# Mutating a helical minibinder against a DUF4249 protein

A phenylalanine on one of the target's strands marks this site, with tyrosines, a valine and several polar loop residues around it. The target is a DUF4249 domain-containing protein from Prevotellaceae, and the binder is a 91-residue minibinder. All the structures and binding changes here are a computational model's predictions, not laboratory observations.

Target sequence: MYRLLFPLLLAFFCLSCEETEVKQAPAQLVVEGWIDSGGFPIVKLTTTVPISKRLQSTDSLDRFLLRWAKVTVSDGTREVVLTGMPHRDYFPPYIYTTSDMRGEVGKTYTLRVDFQNFHAHAVTTIPKPVALTSIKAEELSRFPGWYKLRVGFTDNPATTNYYKVFVRQYSYSQDFHSTYLGTYNDRLLPSKASILVNNSRQNVTSPNATFFKRYEFVTIKFCHIDSVSYEFWKSMDDYQGEGRNPLFNSMQNIRTNIHGGLGYWCGYGASYHTIVVEG

Starting binder: MDEEEEKILERAIKRLVKLRVVLFNQGREAALKLLKKYLKEFEHNPEISKILKEAVDFFEKSYDRNDQFSKIGKAIMKLDEILQKKKRKRR

The binder approaches mainly with helices 1 and 4. Helix 1 lies against the target's strand residues Y215, F217 and V276, while helix 4 runs from the target's Y170 loop to its K213 and Y215. Each candidate is made from the best design so far and compared with it.

## Candidate 1: F24K

The binder's F24, in helix 1, rests against the target's F217. Lysine here is expected to reduce affinity sharply, so the starting design stays.

The model cannot place this binder reliably. A flexible, charged side chain is probably a poor substitute for a ring beside an aromatic surface.

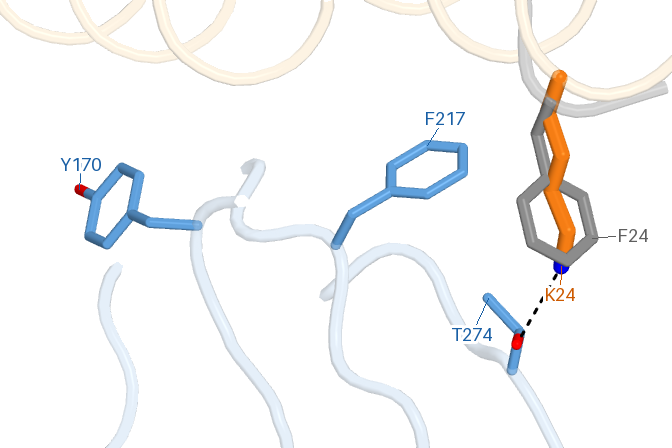
F24K, with the old side chain in gray, the new one in orange, and target residues Y170, F217 and T274 in blue. The close-ups each come from a single predicted structure, whose polar contacts are dashed; only those that persist from model to model count as bonds in the text.

## Candidate 2: R20M, V21F and R65M

In binder helix 1, R20 hydrogen-bonds to the target's S171 and lies against F217, which V21 only grazes. R65, in helix 4, has no lasting target contact. Together the mutations are expected to enhance affinity, and all three are carried forward.

M20 keeps the F217 contact without the hydrogen bond, F21 reaches F217 and V276, and M65 still has no steady partner. The binder's F24 gains the target's T274, while its D67 loses a hydrogen bond to the target's Q174. Fuller nonpolar coverage of F217 is a plausible explanation, though no single mutation can take the credit.

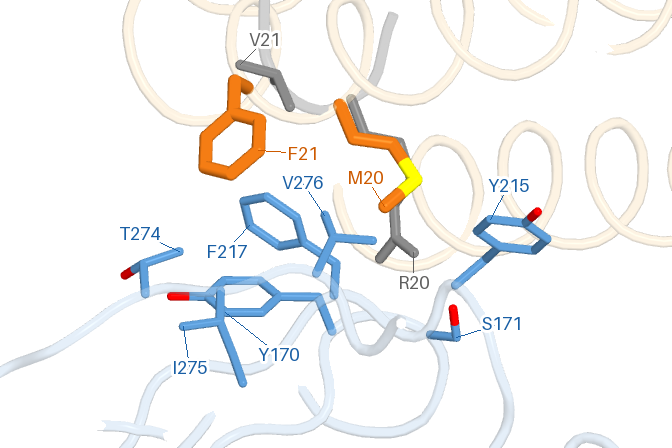
R20M and V21F, with target residues including S171, F217 and V276.

## Candidate 3: V17P, F69M and S70A

The binder's V17, in helix 1, touches the target's Y215 and V276. In helix 4, F69 meets the target's Y170 and F217, and S70 meets S171. This set is expected to reduce affinity greatly and is dropped.

P17 keeps V276 but loses Y215, M69 and A70 retain the old partners, and the binder's F21 gains T274. Proline lacks the backbone NH that a helix uses for hydrogen bonding, which makes it a suspect, but its effect is not isolated.

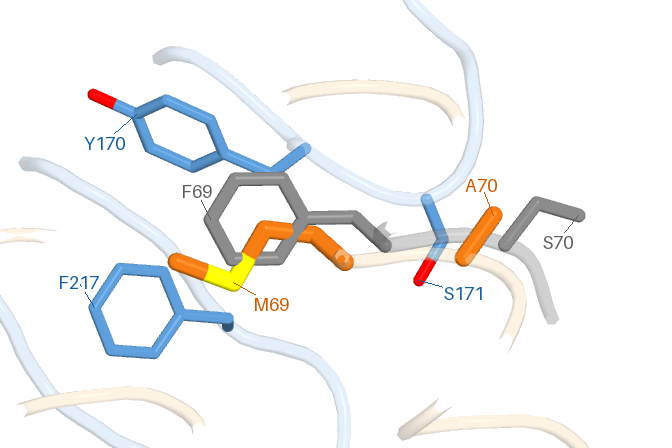
F69M and S70A beside target residues Y170, S171 and F217.

## Candidate 4: F24V, N66L and F69Y

The binder's F24 and F69 both contact the target's Y170 and F217, and F24 also reaches T274. N66, in helix 4, hydrogen-bonds to the target's R168 and S173 backbone and touches Q174. A large reduction in affinity is expected, and none of these mutations is kept.

No dependable bound structure emerges. Removing a ring, removing a polar amide and adding a hydroxyl could each contribute.

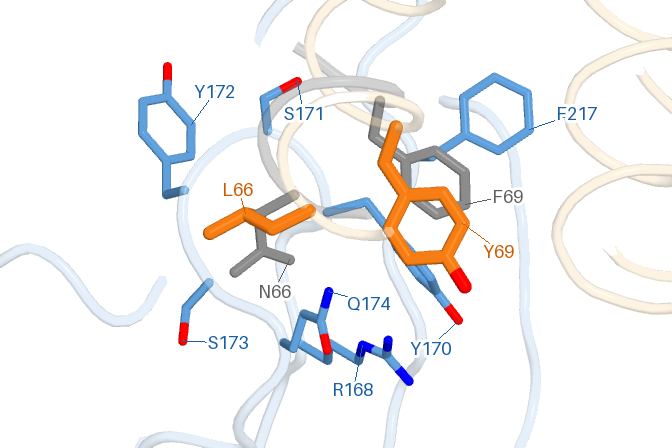
N66L and F69Y, with target residues including R168, Y170, S173 and F217.

## Candidate 5: V17I, M20Q and N66P

The binder's V17 sits against the target's Y215 and V276, M20 against F217, and N66 bonds to R168 and S173. The combination is expected to reduce affinity, leaving the best design so far unchanged.

I17 and Q20 keep the old partners, while P66 touches Q174 without either hydrogen bond. Elsewhere on the binder, M65 gains Q174, D80 hydrogen-bonds to Y215, and F24 loses T274. The cost may come from the proline or from added polarity beside F217.

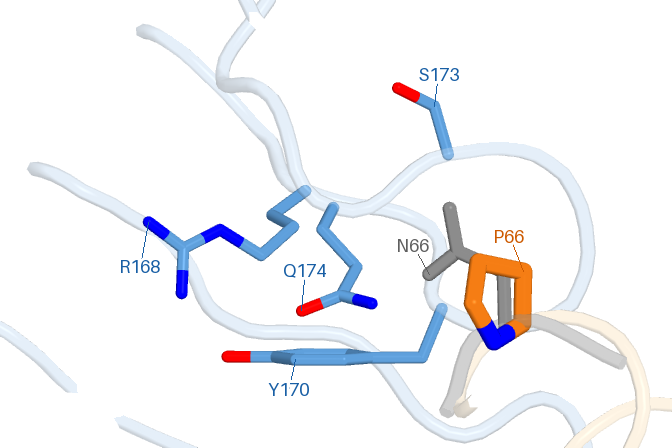
N66P with target residues R168, Y170, S173 and Q174.

## Candidate 6: F69V, S70Q and D80L

Along binder helix 4, F69 contacts the target's Y170 and F217, S70 contacts S171, and D80 contacts Y215. Changing all three is expected to reduce affinity substantially, so the candidate is set aside.

V69 reaches only Y170, Q70 hydrogen-bonds to the target's Q174, and L80 touches K213 and Y215. The binder's V17 and I76 gain F217, and its D67 forms a salt bridge with the target's R88. These additions apparently cannot offset what is lost, perhaps the ring at 69 or the carboxylate at 80.

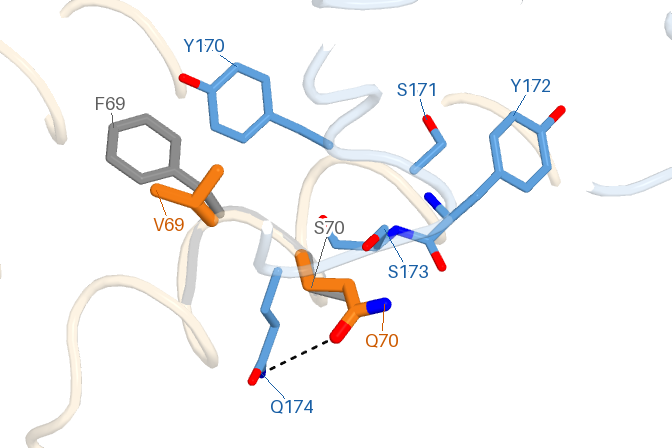
S70Q and F69V near target residues Y170, S171 and Q174, with the old binder laid onto the new pose.

## Candidate 7: S70A

The binder's S70 lies against S171 in the target's loop. Alanine is expected to leave affinity about the same, and serine stays.

A70 only brushes S171, suggesting that this contact contributes little. It also points toward V17P, F69M or both as the trouble in candidate 3.

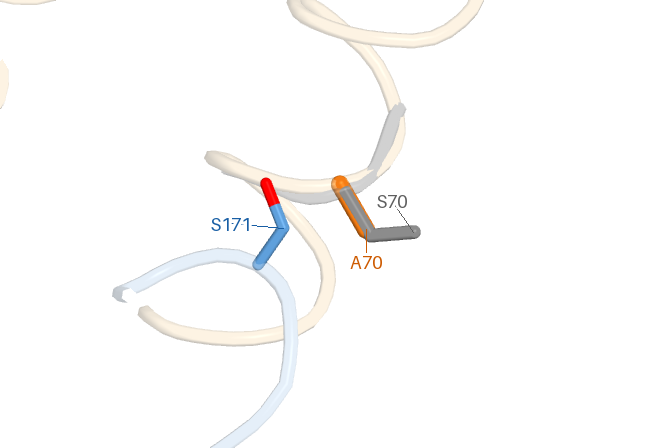
S70A beside target residue S171.

## Candidate 8: V17G

The binder's V17 spans the target's Y215 and V276. With glycine, expected affinity is greatly reduced, and the mutation is discarded.

G17 makes only glancing contact with V276, and the binder's F24 loses T274. Removing the side chain probably leaves a gap, and glycine may also loosen the helix.

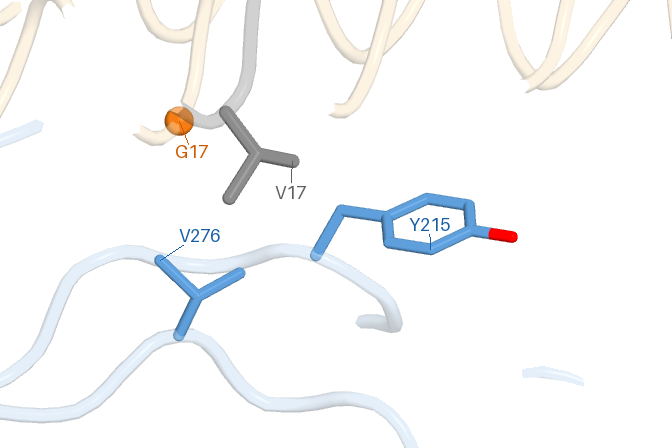
V17G with target residues Y215 and V276.

## Candidate 9: N66L

The binder's N66 offers its amide to the target's R168 and S173 backbone while touching Q174. Leucine is expected to reduce affinity steeply and is not kept.

L66 lies against the target's Y172, S173 and Q174, and the binder shifts position. A nonpolar side chain seems ill suited to the polar groups of this loop.

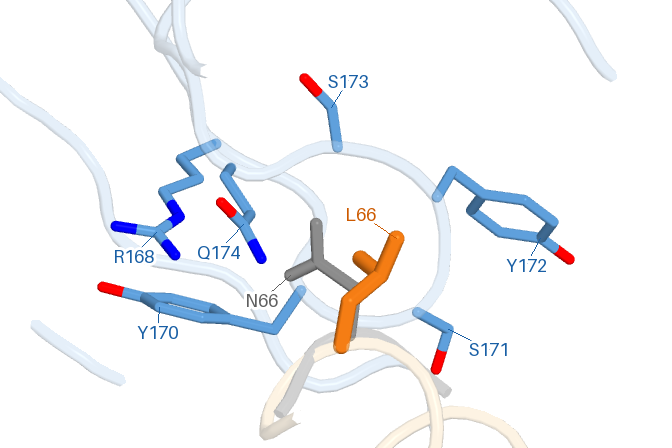
N66L with target residues including R168, Y172, S173 and Q174.

## Candidate 10: D80L

D80, in binder helix 4, rests against the target's Y215. On its own, this mutation is expected to reduce affinity by a wide margin, so aspartate remains.

The model finds no trustworthy bound arrangement. The Y215 contact alone does not explain this, but the target's nearby K213 and R214 may favor a negative charge here.

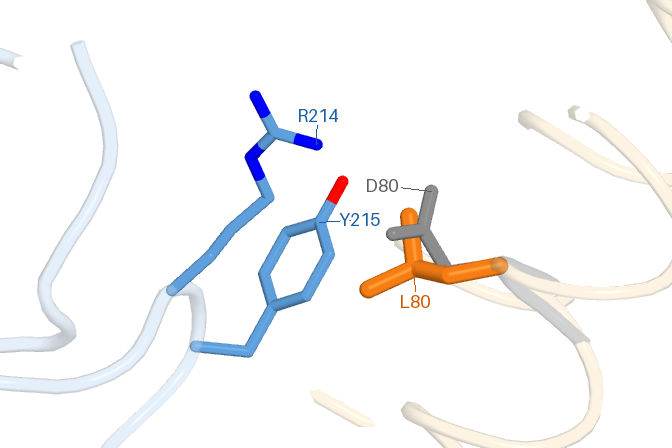
D80L laid onto the earlier design's pose, with target residues R214 and Y215.

## Candidate 11: I13F

I13, in binder helix 1, also contacts the target's Y215. Phenylalanine is expected to reduce affinity severely, and isoleucine is retained.

The binder's placement becomes uncertain, so there are no new contacts to interpret. The larger, rigid ring may not fit beside Y215.

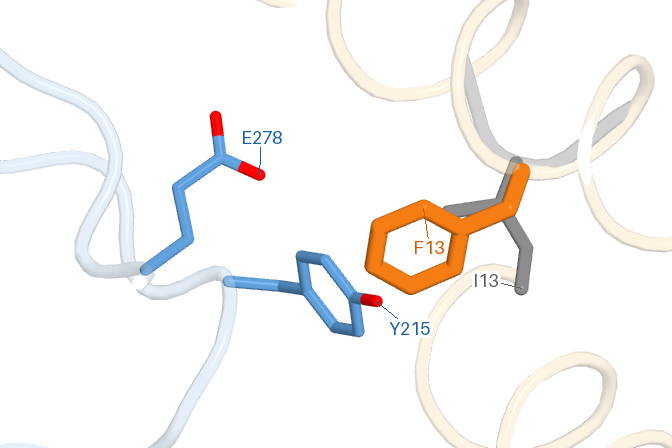
I13F laid onto the earlier design's pose, with target residues Y215 and E278.

## Candidate 12: S70N

The binder's S70, next to the target's S171, becomes a larger polar residue. Essentially no change in affinity is expected, and the mutation is not adopted.

N70 hardly reaches S171. The binder's F21 gains T274, and its N66 loses the hydrogen bond to R168. Position 70 appears tolerant of small side chains, and that bond may be dispensable.

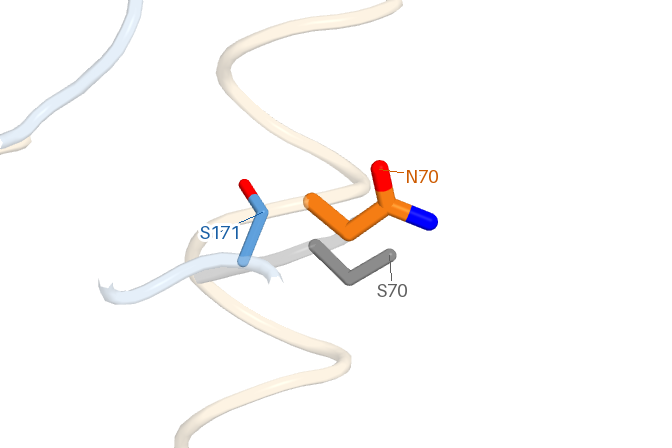
S70N beside target residue S171.

## Candidate 13: M20Q

The binder's M20 lies against the target's F217. Glutamine is expected to reduce affinity strongly, so methionine stays.

The complex can no longer be modelled with confidence. Since the side chains are similar in length, polarity is the likelier problem. The starting arginine was polar too, but it had a longer aliphatic stem and a hydrogen bond to S171.

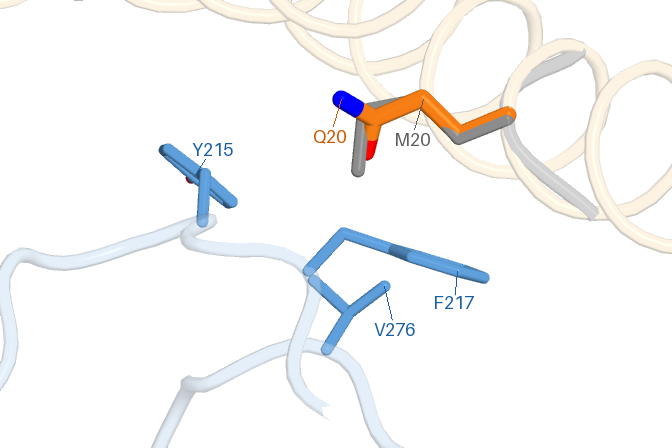
M20Q laid onto the earlier design's pose, with target residues Y215, F217 and V276.

## Candidate 14: V17I

The binder's V17, in contact with the target's Y215 and V276, grows by one carbon. This is expected to enhance affinity, giving a new best design so far.

I17 has the same partners, and the binder's N66 loses its hydrogen bond to R168. Isoleucine probably fills the space better, consistent with the poor results for glycine and the proline-containing set. In candidate 5, the accompanying mutations apparently masked this benefit.

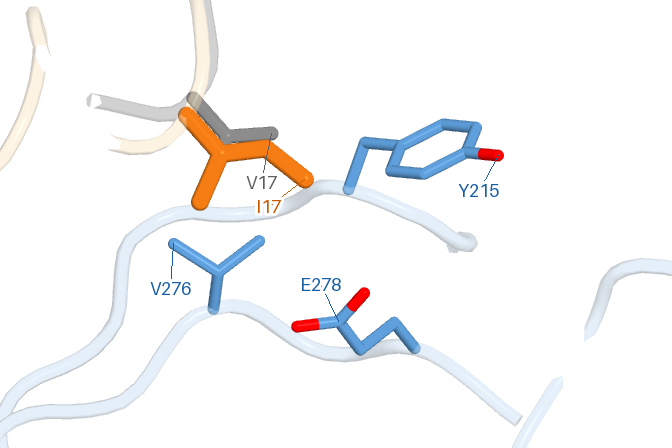
V17I with target residues Y215, V276 and E278.

## Candidate 15: M77R

In the best design so far, M77 in helix 4 touches the target's Y215. Enhanced affinity is expected with arginine, and it is carried forward.

R77 forms a salt bridge with the target's E216, hydrogen-bonds to the R214 backbone and lies against K213. The new polar interactions seem to outweigh any repulsion from K213's positive charge.

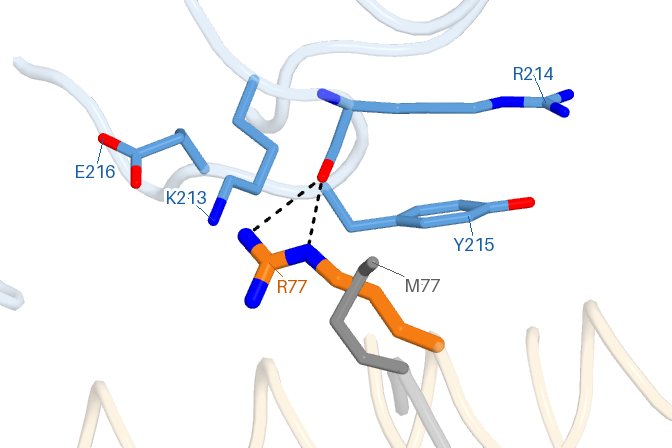
M77R with target residues K213, R214, Y215 and E216.

## Candidate 16: N66D

The binder's N66 now rests against the target's S171 and S173. Aspartate is expected to reduce affinity greatly, so asparagine is kept.

D66 forms a salt bridge with R168 and still touches S173, while the binder's S70 gains S171. Farther along the helix, however, R77 loses its hydrogen bond to the target's R214 and D80 loses a salt bridge to the same residue. The new charge pair may draw the helix away from those partners. Taken with leucine and the proline-containing set, this suggests a preference for a neutral amide at 66.

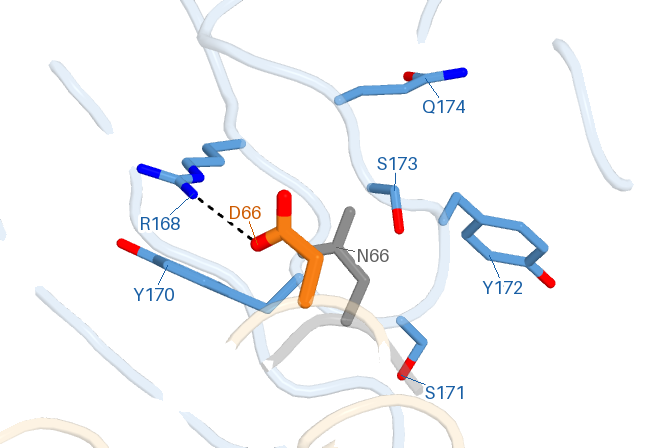
N66D with target residues including R168, S171 and S173.

## The final design and what this target wants

The best design overall is candidate 15, carrying V17I, R20M, V21F, R65M and M77R. Together these are expected to enhance affinity greatly over the start, and the interface is predicted with confidence.

Final binder: MDEEEEKILERAIKRLIKLMFVLFNQGREAALKLLKKYLKEFEHNPEISKILKEAVDFFEKSYDMNDQFSKIGKAIRKLDEILQKKKRKRR

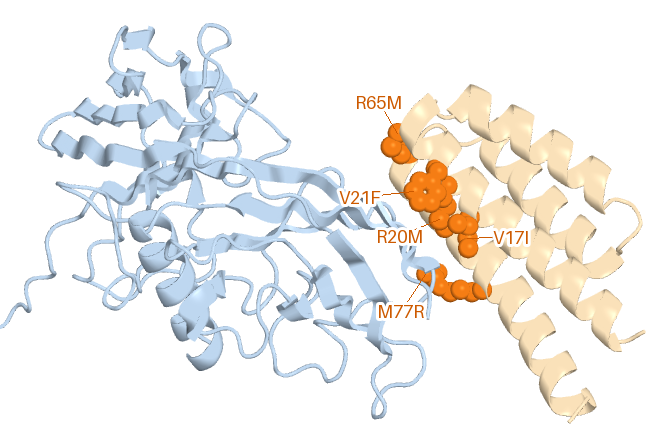
The whole final complex, with the target pale blue, the binder pale orange, and side chains that differ from the start as orange spheres.

The predictions favor a nonpolar cluster around the target's F217, supplied by the binder's M20, F21, F24 and F69 and extending to the target's Y170, T274, I275 and V276. Single mutations support M20 and F24, whereas F21 and F69 were tested only in combinations. Near the target's Y215, they favor isoleucine at binder positions 13 and 17, with the untested I76 also in contact.

At the polar edges, the predictions favor a neutral asparagine at binder position 66, arginine at 77 to pair with the target's E216, and aspartate at 80 to pair with its R214. Position 70 accepts serine, alanine or asparagine about equally. They argue against lysine at 24, glutamine at 20, glycine at 17, phenylalanine at 13, leucine at 66 or 80, and aspartate at 66, even though that last one makes a salt bridge of its own.